Edits to a nanobody against an HMA domain, one candidate at a time

The target is an HMA domain-containing protein from Lachnospiraceae, and the sequence shown may be just one domain of it.

Target sequence: MLDVQREEIAAAKIKRKKRKLTGPVIAKKTMFITGMHCEHCVQSVTDSLNRIDGVSARVDLNKSCAEISLDREIGEDILICAVEKAGFLVESIQS

Starting nanobody, the first template: DVQLQESGGGLVQAGGSLRLSCAASGSVSSFSSMGWWRQAPGKEREFVARIFDTGNIFLADSVKGRFTISIDSAENTLALQMNRLKPEDTAVYYCFAFRGVAYWGQGTQVTVSS

Modelled complex:
Amino acid sequence: MLDVQREEIAAAKIKRKKRKLTGPVIAKKTMFITGMHCEHCVQSVTDSLNRIDGVSARVDLNKSCAEISLDREIGEDILICAVEKAGFLVESIQS
Amino acid sequence: DVQLQESGGGLVQAGGSLRLSCAASGSVSSFSSMGWWRQAPGKEREFVARIFDTGNIFLADSVKGRFTISIDSAENTLALQMNRLKPEDTAVYYCFAFRGVAYWGQGTQVTVSS
């Protein structure tokens, strides 16, 4: 059953991209990031952001950005530090 | 619109100190953060230090304990005090200011000789 194997592989890839929020989304931000060149870079940024309570982030390598959903007030300083600690430059943040 | 001008770079022996300054054309209080990145020849830009309008300071692990970042509101400048300099600190140092987007200075050369 080739279709089942493909669905399982796709589901596994999707899981690493999103963290579960505990409340309703109150804010969304798009963070533009320079220096991501591969899936390891994407995973590193994704993990760094999603460790923060109240953050659900999805990174798009082709658009060089992170789409960030927040369920509570979180300062941009916290978001920026997580990405820069992972070694990547934050160019801008848009709401 | 935003202009940033670095100064204080130069040549120094290993173990020495330098103080970089960055003058801003607008009030330093108008930015949510200011900071320093650096770029050594043949390398990508590397984060050095950032100070936020909340007072929070973030330093790269490689400079903790040696570098200090501060804002002088009276002089309207950002400063980077660099102590116990190593040859590995040799780079062009760029000031930046952040208000939704990063604004960059032209860079100042720091060279640390062994």

The structures here are computer models, and the effects of the edits were likewise computed from the modelled interfaces, not measured by experiment.

The first candidate was p.Val101Arg, in CDR3 of the binder, counting residues straight along the chain. Predicted call: it greatly enhances binding. The starting design had no pose that could be trusted, so we can't say what Val101 was doing. In the new model, the binder's Arg101 lies against the target's Ser92, in a strand. A long, charged side chain can reach polar partners that valine cannot, which may be part of the reason. Arg101 went into the template.

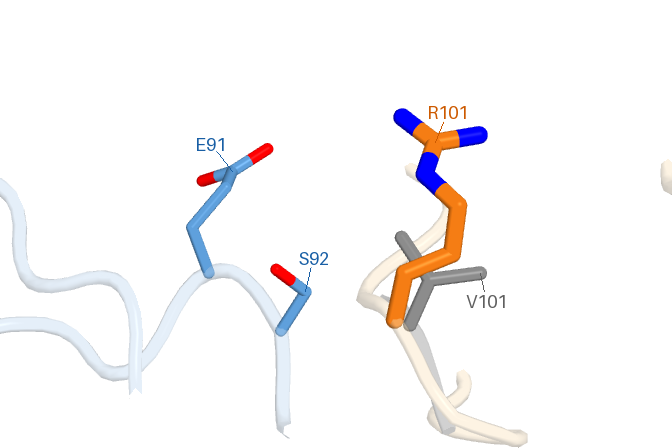
Close-up of p.Val101Arg, with the old side chain in gray, the new one in orange, and the target's Glu91 and Ser92 in blue. Dashes in these pictures mark polar contacts in a single prediction; the text follows the consensus of the predictions, so the two can differ.

Next door, still in CDR3, came p.Ala102Thr. Against the target, this variant was predicted to perform better than the running best. Ala102 already held the target's Glu91 through a hydrogen bond between the two backbones. Thr102 kept that bond, and its side chain added hydrogen bonds to the backbone of Val90 and Glu91 while also resting against Glu91. The binder's Phe98 lost its contact with Val90 along the way. The likely gain is the threonine hydroxyl, which alanine lacks. Thr102 joined the template.

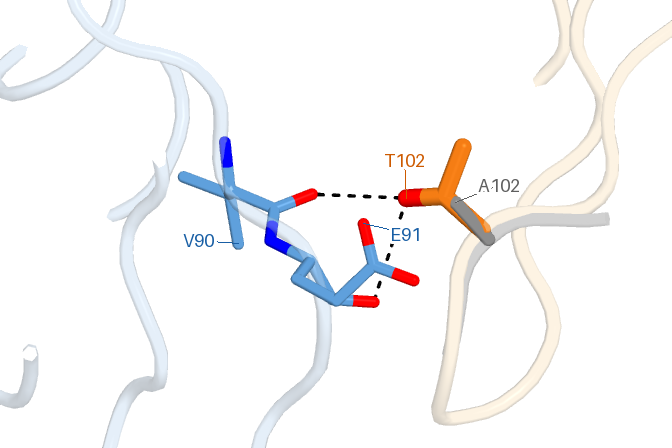
Close-up of p.Ala102Thr beside the target's Val90 and Glu91.

Then we moved to CDR2, with p.Asn56Tyr. Summary: a neutral change, by prediction. Asn56 had made a hydrogen bond to the target's Asp77, on a helix. Tyr56 gave that up for a glancing contact with Cys81, and the binder's Trp37 no longer rested on Glu84. On contacts alone you might have expected a loss, and they don't explain why none appeared. The template kept Asn56.

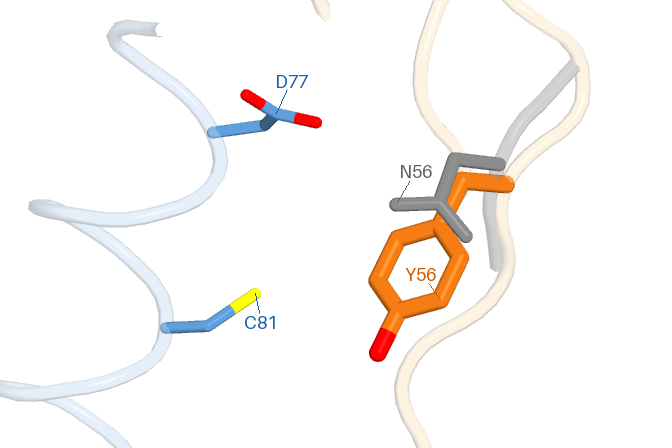
Close-up of p.Asn56Tyr, with the target's Asp77 and Cys81.

Back in CDR3, the next candidate was p.Phe98Tyr, which adds a single hydroxyl to the ring. The variant is thought to leave this binder far less able to bind the target. Phe98 had been lying against Glu76, Ile80, Ser92 and Ile93, touching both helix and strand. Tyr98 kept only Ile80 from that set, though its side chain gained a hydrogen bond to the backbone of Ile93. Elsewhere, the binder's Ser32 lost its hydrogen bond to Glu76. The added polar group probably sits poorly in a contact that phenylalanine fills with plain ring surface. Phe98 stayed.

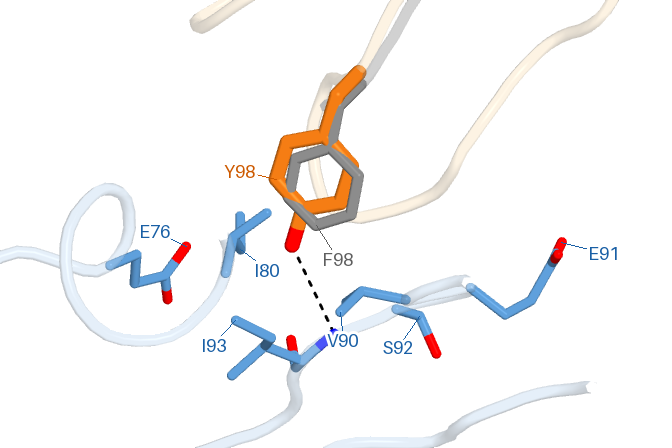
Close-up of p.Phe98Tyr among target residues including Glu76, Ile80, Ser92 and Ile93.

The following candidate carried three CDR2 edits: p.Arg50Val, p.Phe52Leu and p.Phe58Leu. Its predicted grip on the target loosens, and by a large margin. In the template, Arg50 formed a salt bridge with the target's Glu84 and lay against Ile80. Phe52 covered Asp77 and Cys81, and Phe58 covered Cys81 and Lys85. The variant had no pose firm enough to read contacts from. Together the edits remove one positive charge and two aromatic rings, which would plausibly weaken this surface, but we can't divide the blame. The template was unchanged.

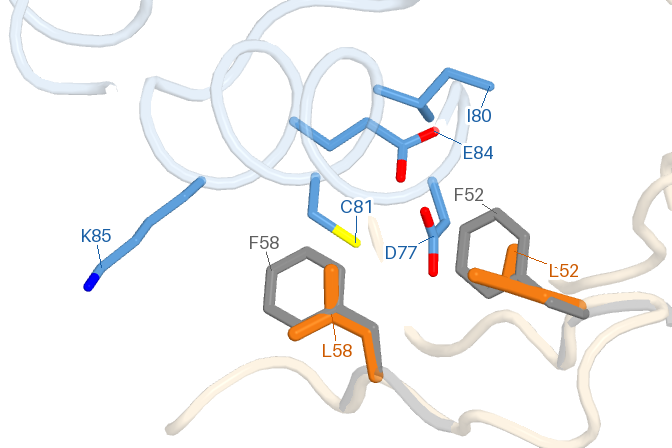
Close-up of p.Phe52Leu and p.Phe58Leu laid onto the earlier design's pose, near target residues including Asp77, Cys81 and Lys85.

Another triple came next: p.Thr54Ser and p.Phe58Tyr in CDR2, with p.Arg101Val in CDR3. For binding to the target, the set is predicted to be strongly detrimental. Position 54 had no steady target contact before or after. Tyr58 kept Cys81 but lost Lys85. Val101 still touched Ser92, but the salt bridge from Arg101 to the target's Glu91 was gone. Three further contacts disappeared: Ser32 with Glu76, Asn56 with Asp77, and Phe98 with Glu76. Losing the arginine's charge opposite Glu91 may have contributed, though the edits arrived together. None was kept.

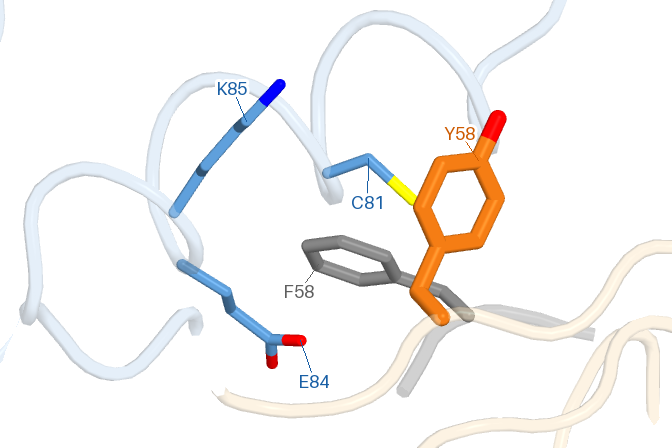
Close-up of p.Phe58Tyr with the target's Cys81, Glu84 and Lys85.

We looked at p.Val28Trp, in CDR1. Predicted call: it does next to nothing to binding. Neither Val28 nor Trp28 had a steady contact with the target. The model did lose the hydrogen bond from Asn56 to Asp77 and the contact between Phe98 and Ser92, yet the prediction hardly moved. The simplest reading is that position 28 lies outside the working interface, so even a large aromatic ring finds nothing to hold. Val28 remained in the template.

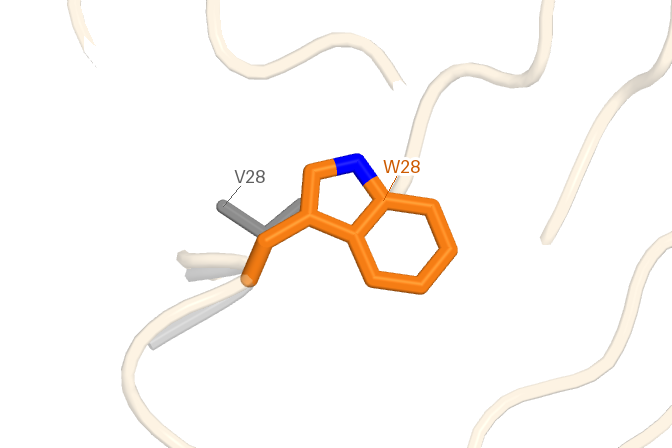
Close-up of p.Val28Trp, where no target residue is close enough to be drawn.

Three neighbors in CDR3 changed together in the next candidate: p.Gly100Phe, p.Arg101His and p.Thr102Tyr. Against the target, this variant was predicted to perform far worse than the running best. Gly100 had paired backbone to backbone with the target's Ile93. Arg101 had its salt bridge with Glu91 and its contact with Ser92, and Thr102 had its hydrogen bonds to Val90 and Glu91. No dependable pose came back, so none of these could be traced in the variant. Two bulky rings in a tightly paired stretch may simply not fit, but the edits can't be separated. The template stood.

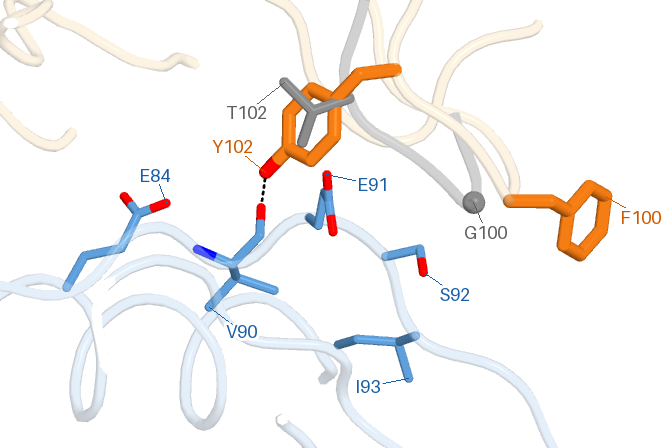
Close-up of p.Gly100Phe and p.Thr102Tyr near target residues including Val90, Glu91 and Ile93.

The next candidate combined p.Ser32Thr in CDR1 with p.Asp53Ser and p.Asn56Tyr in CDR2. Summary: an improvement, by prediction. Thr32 kept the hydrogen bond to the target's Glu76 that Ser32 had made. Position 53 had no steady contact either way. Tyr56 again swapped the bond to Asp77 for a light touch on Cys81, and Trp37 again let go of Glu84. We saw p.Asn56Tyr alone come out neutral, so the gain probably needs one or both of the other edits, but the contacts don't show how. All three entered the template.

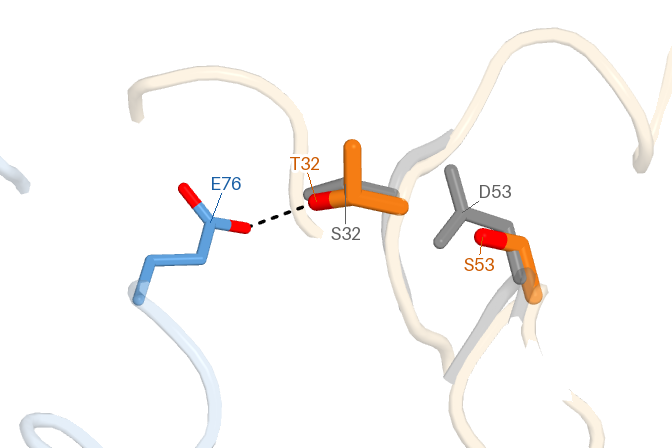
Close-up of p.Ser32Thr and p.Asp53Ser, with the target's Glu76.

From that new template, we took p.Thr32Asp in CDR1, p.Arg50Val in CDR2 and p.Phe96His in CDR3. The variant is thought to leave this binder far less able to bind the target. Thr32 had its hydrogen bond to Glu76, and Arg50 its salt bridge with Glu84 and its contact with Ile80. Phe96 had no steady target contact. The variant's pose was too uncertain to interpret. On charge alone, a loss makes sense: one edit puts an acid near the target's Glu76, and another removes the positive partner of Glu84. Their separate shares are unknown, and the template was kept.

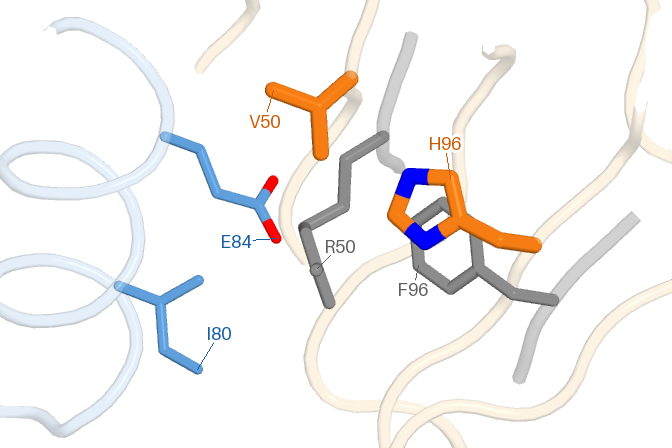
Close-up of p.Arg50Val and p.Phe96His, with the target's Ile80 and Glu84.

Then came p.Phe52Lys and p.Tyr56Arg in CDR2, with p.Gly100Trp in CDR3. The variant's predicted grip on the target loosens severely. Phe52 had covered Asp77 and Cys81, Tyr56 had only brushed Cys81, and Gly100 had its backbone pairing with Ile93. No reliable pose replaced them. Placing positive charges near Asp77 might sound attractive, but any such benefit did not rescue the set. Losing the ring at 52 and adding bulk at 100 are both plausible causes. The template carried on as it was.

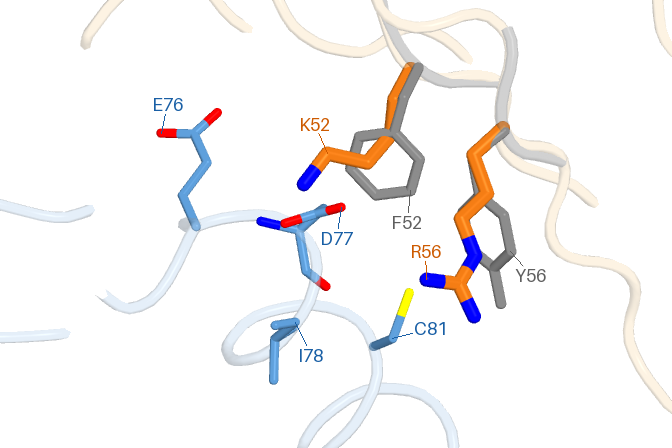
Close-up of p.Phe52Lys and p.Tyr56Arg laid onto the earlier design's pose, near target residues including Asp77 and Cys81.

A single edit at the same CDR2 position followed, p.Phe52Gly. For binding to the target, it is predicted to be highly detrimental. Gly52 only grazed Asp77 and no longer covered Cys81. Tyr56 moved into fuller contact with Cys81, but Thr32 lost its hydrogen bond to Glu76, and Phe98 lost its contact with that same residue. Here the effect belongs to one edit: glycine has no side chain to replace the phenylalanine's surface, and the neighboring tyrosine did not make up for it. Phe52 stayed.

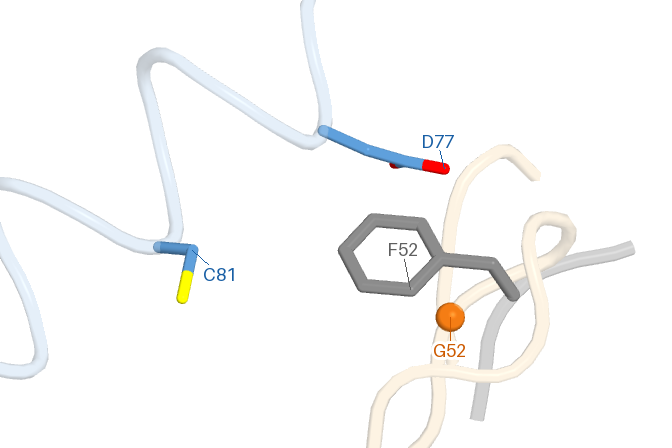
Close-up of p.Phe52Gly with the target's Asp77 and Cys81.

We looked next at p.Phe52Tyr in CDR2 together with p.Phe98Leu and p.Gly100Val in CDR3. Predicted call: it sharply reduces binding. The template's Phe52 covered Asp77 and Cys81, Phe98 bridged Glu76, Ile80, Ser92 and Ile93, and Gly100 paired with Ile93. The variant gave no clear pose. Leucine is greasy but lacks an aromatic ring, so it may cover less of the surface at 98. Whether Tyr52 would be tolerated by itself is not answered here. Nothing was carried forward.

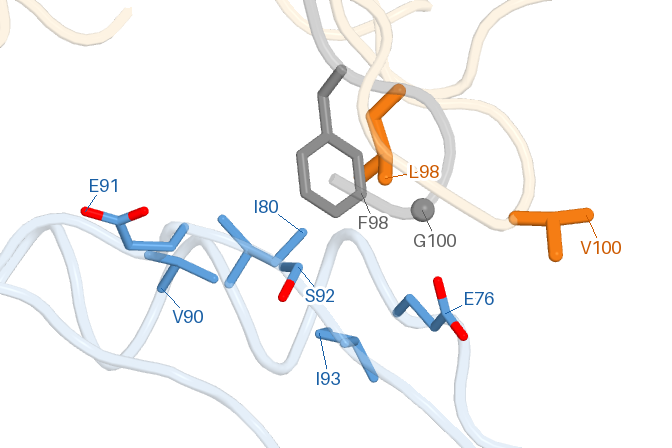
Close-up of p.Phe98Leu and p.Gly100Val near target residues including Glu76, Ile80 and Ile93.

Staying in CDR3, the next candidate held p.Phe96Asn, p.Phe98Lys and p.Thr102Ile. Against the target, this variant was predicted to perform far worse than the running best. Phe96 had no steady target contact to lose. Phe98 had its broad contact across helix and strand, and Thr102 its hydrogen bonds to Val90 and Glu91. None could be read in the variant, whose pose was not trustworthy. Isoleucine cannot make the side-chain hydrogen bonds of threonine, and lysine puts a charge where a ring had been. Either could hurt, and the set doesn't say which did. The template held.

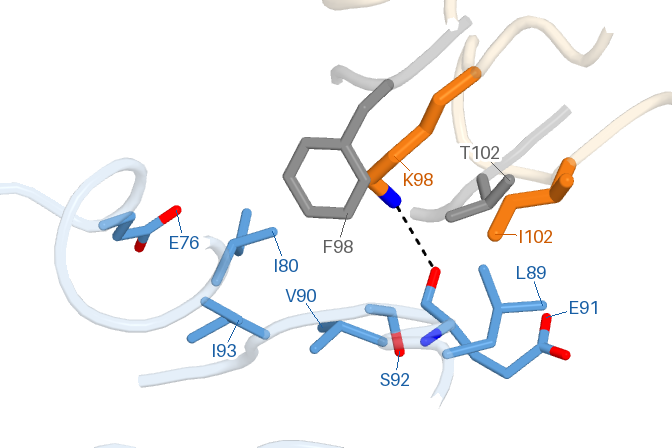
Close-up of p.Phe98Lys and p.Thr102Ile among target residues including Ile80, Val90, Glu91 and Ile93.

The next set touched all three loops: p.Thr32Tyr, p.Phe58Arg and p.Thr102His. Summary: a major setback, by prediction. Thr32 had bonded to Glu76, Phe58 had lain across Cys81, Glu84 and Lys85, and Thr102 had held Val90 and Glu91. The variant had no settled pose. One possible problem is Arg58, which brings a positive charge toward the target's own Lys85, but the other two edits could matter as much. The template did not change.

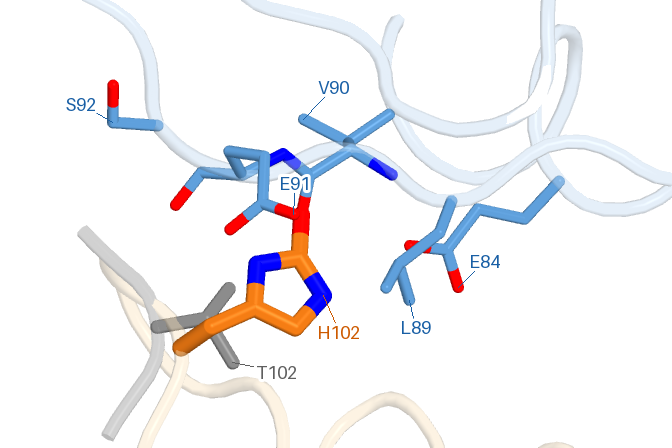
Close-up of p.Thr102His near target residues including Val90, Glu91 and Ser92.

Position 58 was then edited alone, as p.Phe58Lys. The variant is thought to leave this binder far less able to bind the target. Phe58's contacts with Cys81, Glu84 and Lys85 could not be recovered in any convincing pose. Glu84 might have welcomed a lysine, yet the prediction fell heavily. Losing the ring and setting lysine near Lys85 is a reasonable explanation. Phe58 was retained.

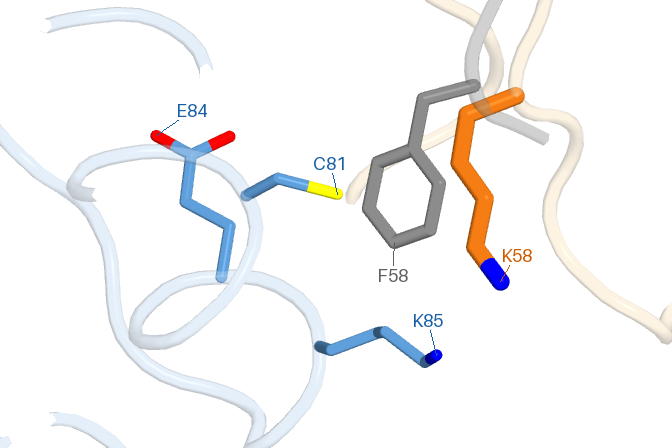
Close-up of p.Phe58Lys with the target's Cys81, Glu84 and Lys85.

The same edit, p.Phe58Lys, returned alongside p.Phe98Trp and p.Thr102Ile. The variant's predicted grip on the target loosens greatly. The template's contacts at 58, 98 and 102 all lacked a readable counterpart. Since p.Phe58Lys was enough for a large predicted loss by itself, this set tells us little about tryptophan at 98 or isoleucine at 102, except that they did not rescue it. The template again stayed put.

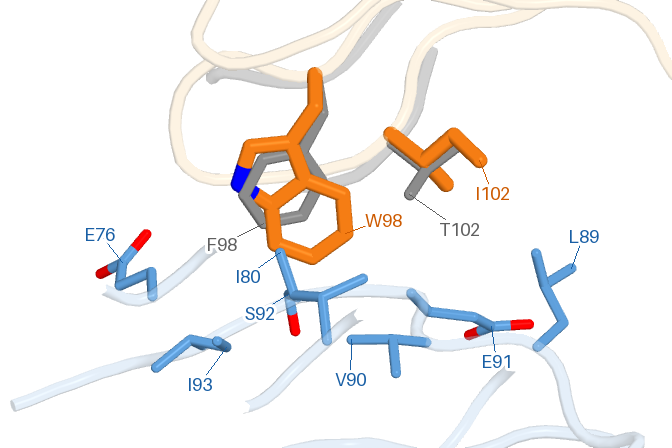
Close-up of p.Phe98Trp and p.Thr102Ile among target residues including Ile80, Val90, Glu91 and Ile93.

The best design overall is therefore the template set by the Thr32, Ser53 and Tyr56 candidate, which also carries Arg101 and Thr102. It is predicted to bind far better than the starting design, with a confident modelled interface.

Final design: DVQLQESGGGLVQAGGSLRLSCAASGSVSSFTSMGWWRQAPGKEREFVARIFSTGYIFLADSVKGRFTISIDSAENTLALQMNRLKPEDTAVYYCFAFRGRTYWGQGTQVTVSS

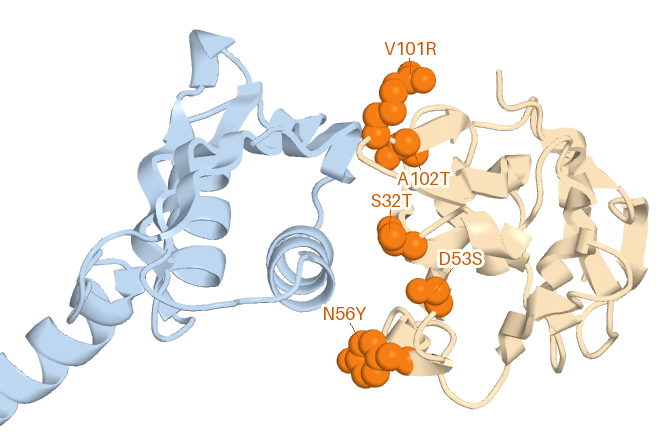
The whole final complex, with the target in pale blue, the binder in pale orange, and the side chains that differ from the start as orange spheres.

So what does this target want from a binder? The predictions favor aromatic rings over the helix. Phenylalanine at 52 covers Asp77 and Cys81, and phenylalanine at 58 covers Cys81, Glu84 and Lys85. Swapping the first for glycine or the second for lysine was costly even as a single edit. Phenylalanine at 98 joins helix to strand, and there even tyrosine was predicted to be much worse.

Along the strand, the predictions favor threonine at 102, for its hydrogen bonds to Val90 and Glu91, and arginine at 101, beside Ser92 and near the acidic Glu91. Glycine at 100 pairs with Ile93, and every set that replaced it with something larger fared badly, though never in isolation. The same caution applies to Arg50, the partner of Glu84: both sets that lost it did poorly. At 32, a small hydroxyl residue keeps the bond to Glu76, while aspartate and tyrosine appeared only in failing sets.

Some positions look more forgiving. Asparagine and tyrosine at 56 came out about equal, and position 28 hardly mattered. The roles of 53, 54 and 96 remain unresolved. In short, the predictions favor keeping the phenylalanines, matching the target's acids with positive charge where the template already does so, and leaving the strand-pairing stretch of CDR3 compact. They advise against trading those rings for lysine or glycine, or assuming that a positive charge helps anywhere near an acid.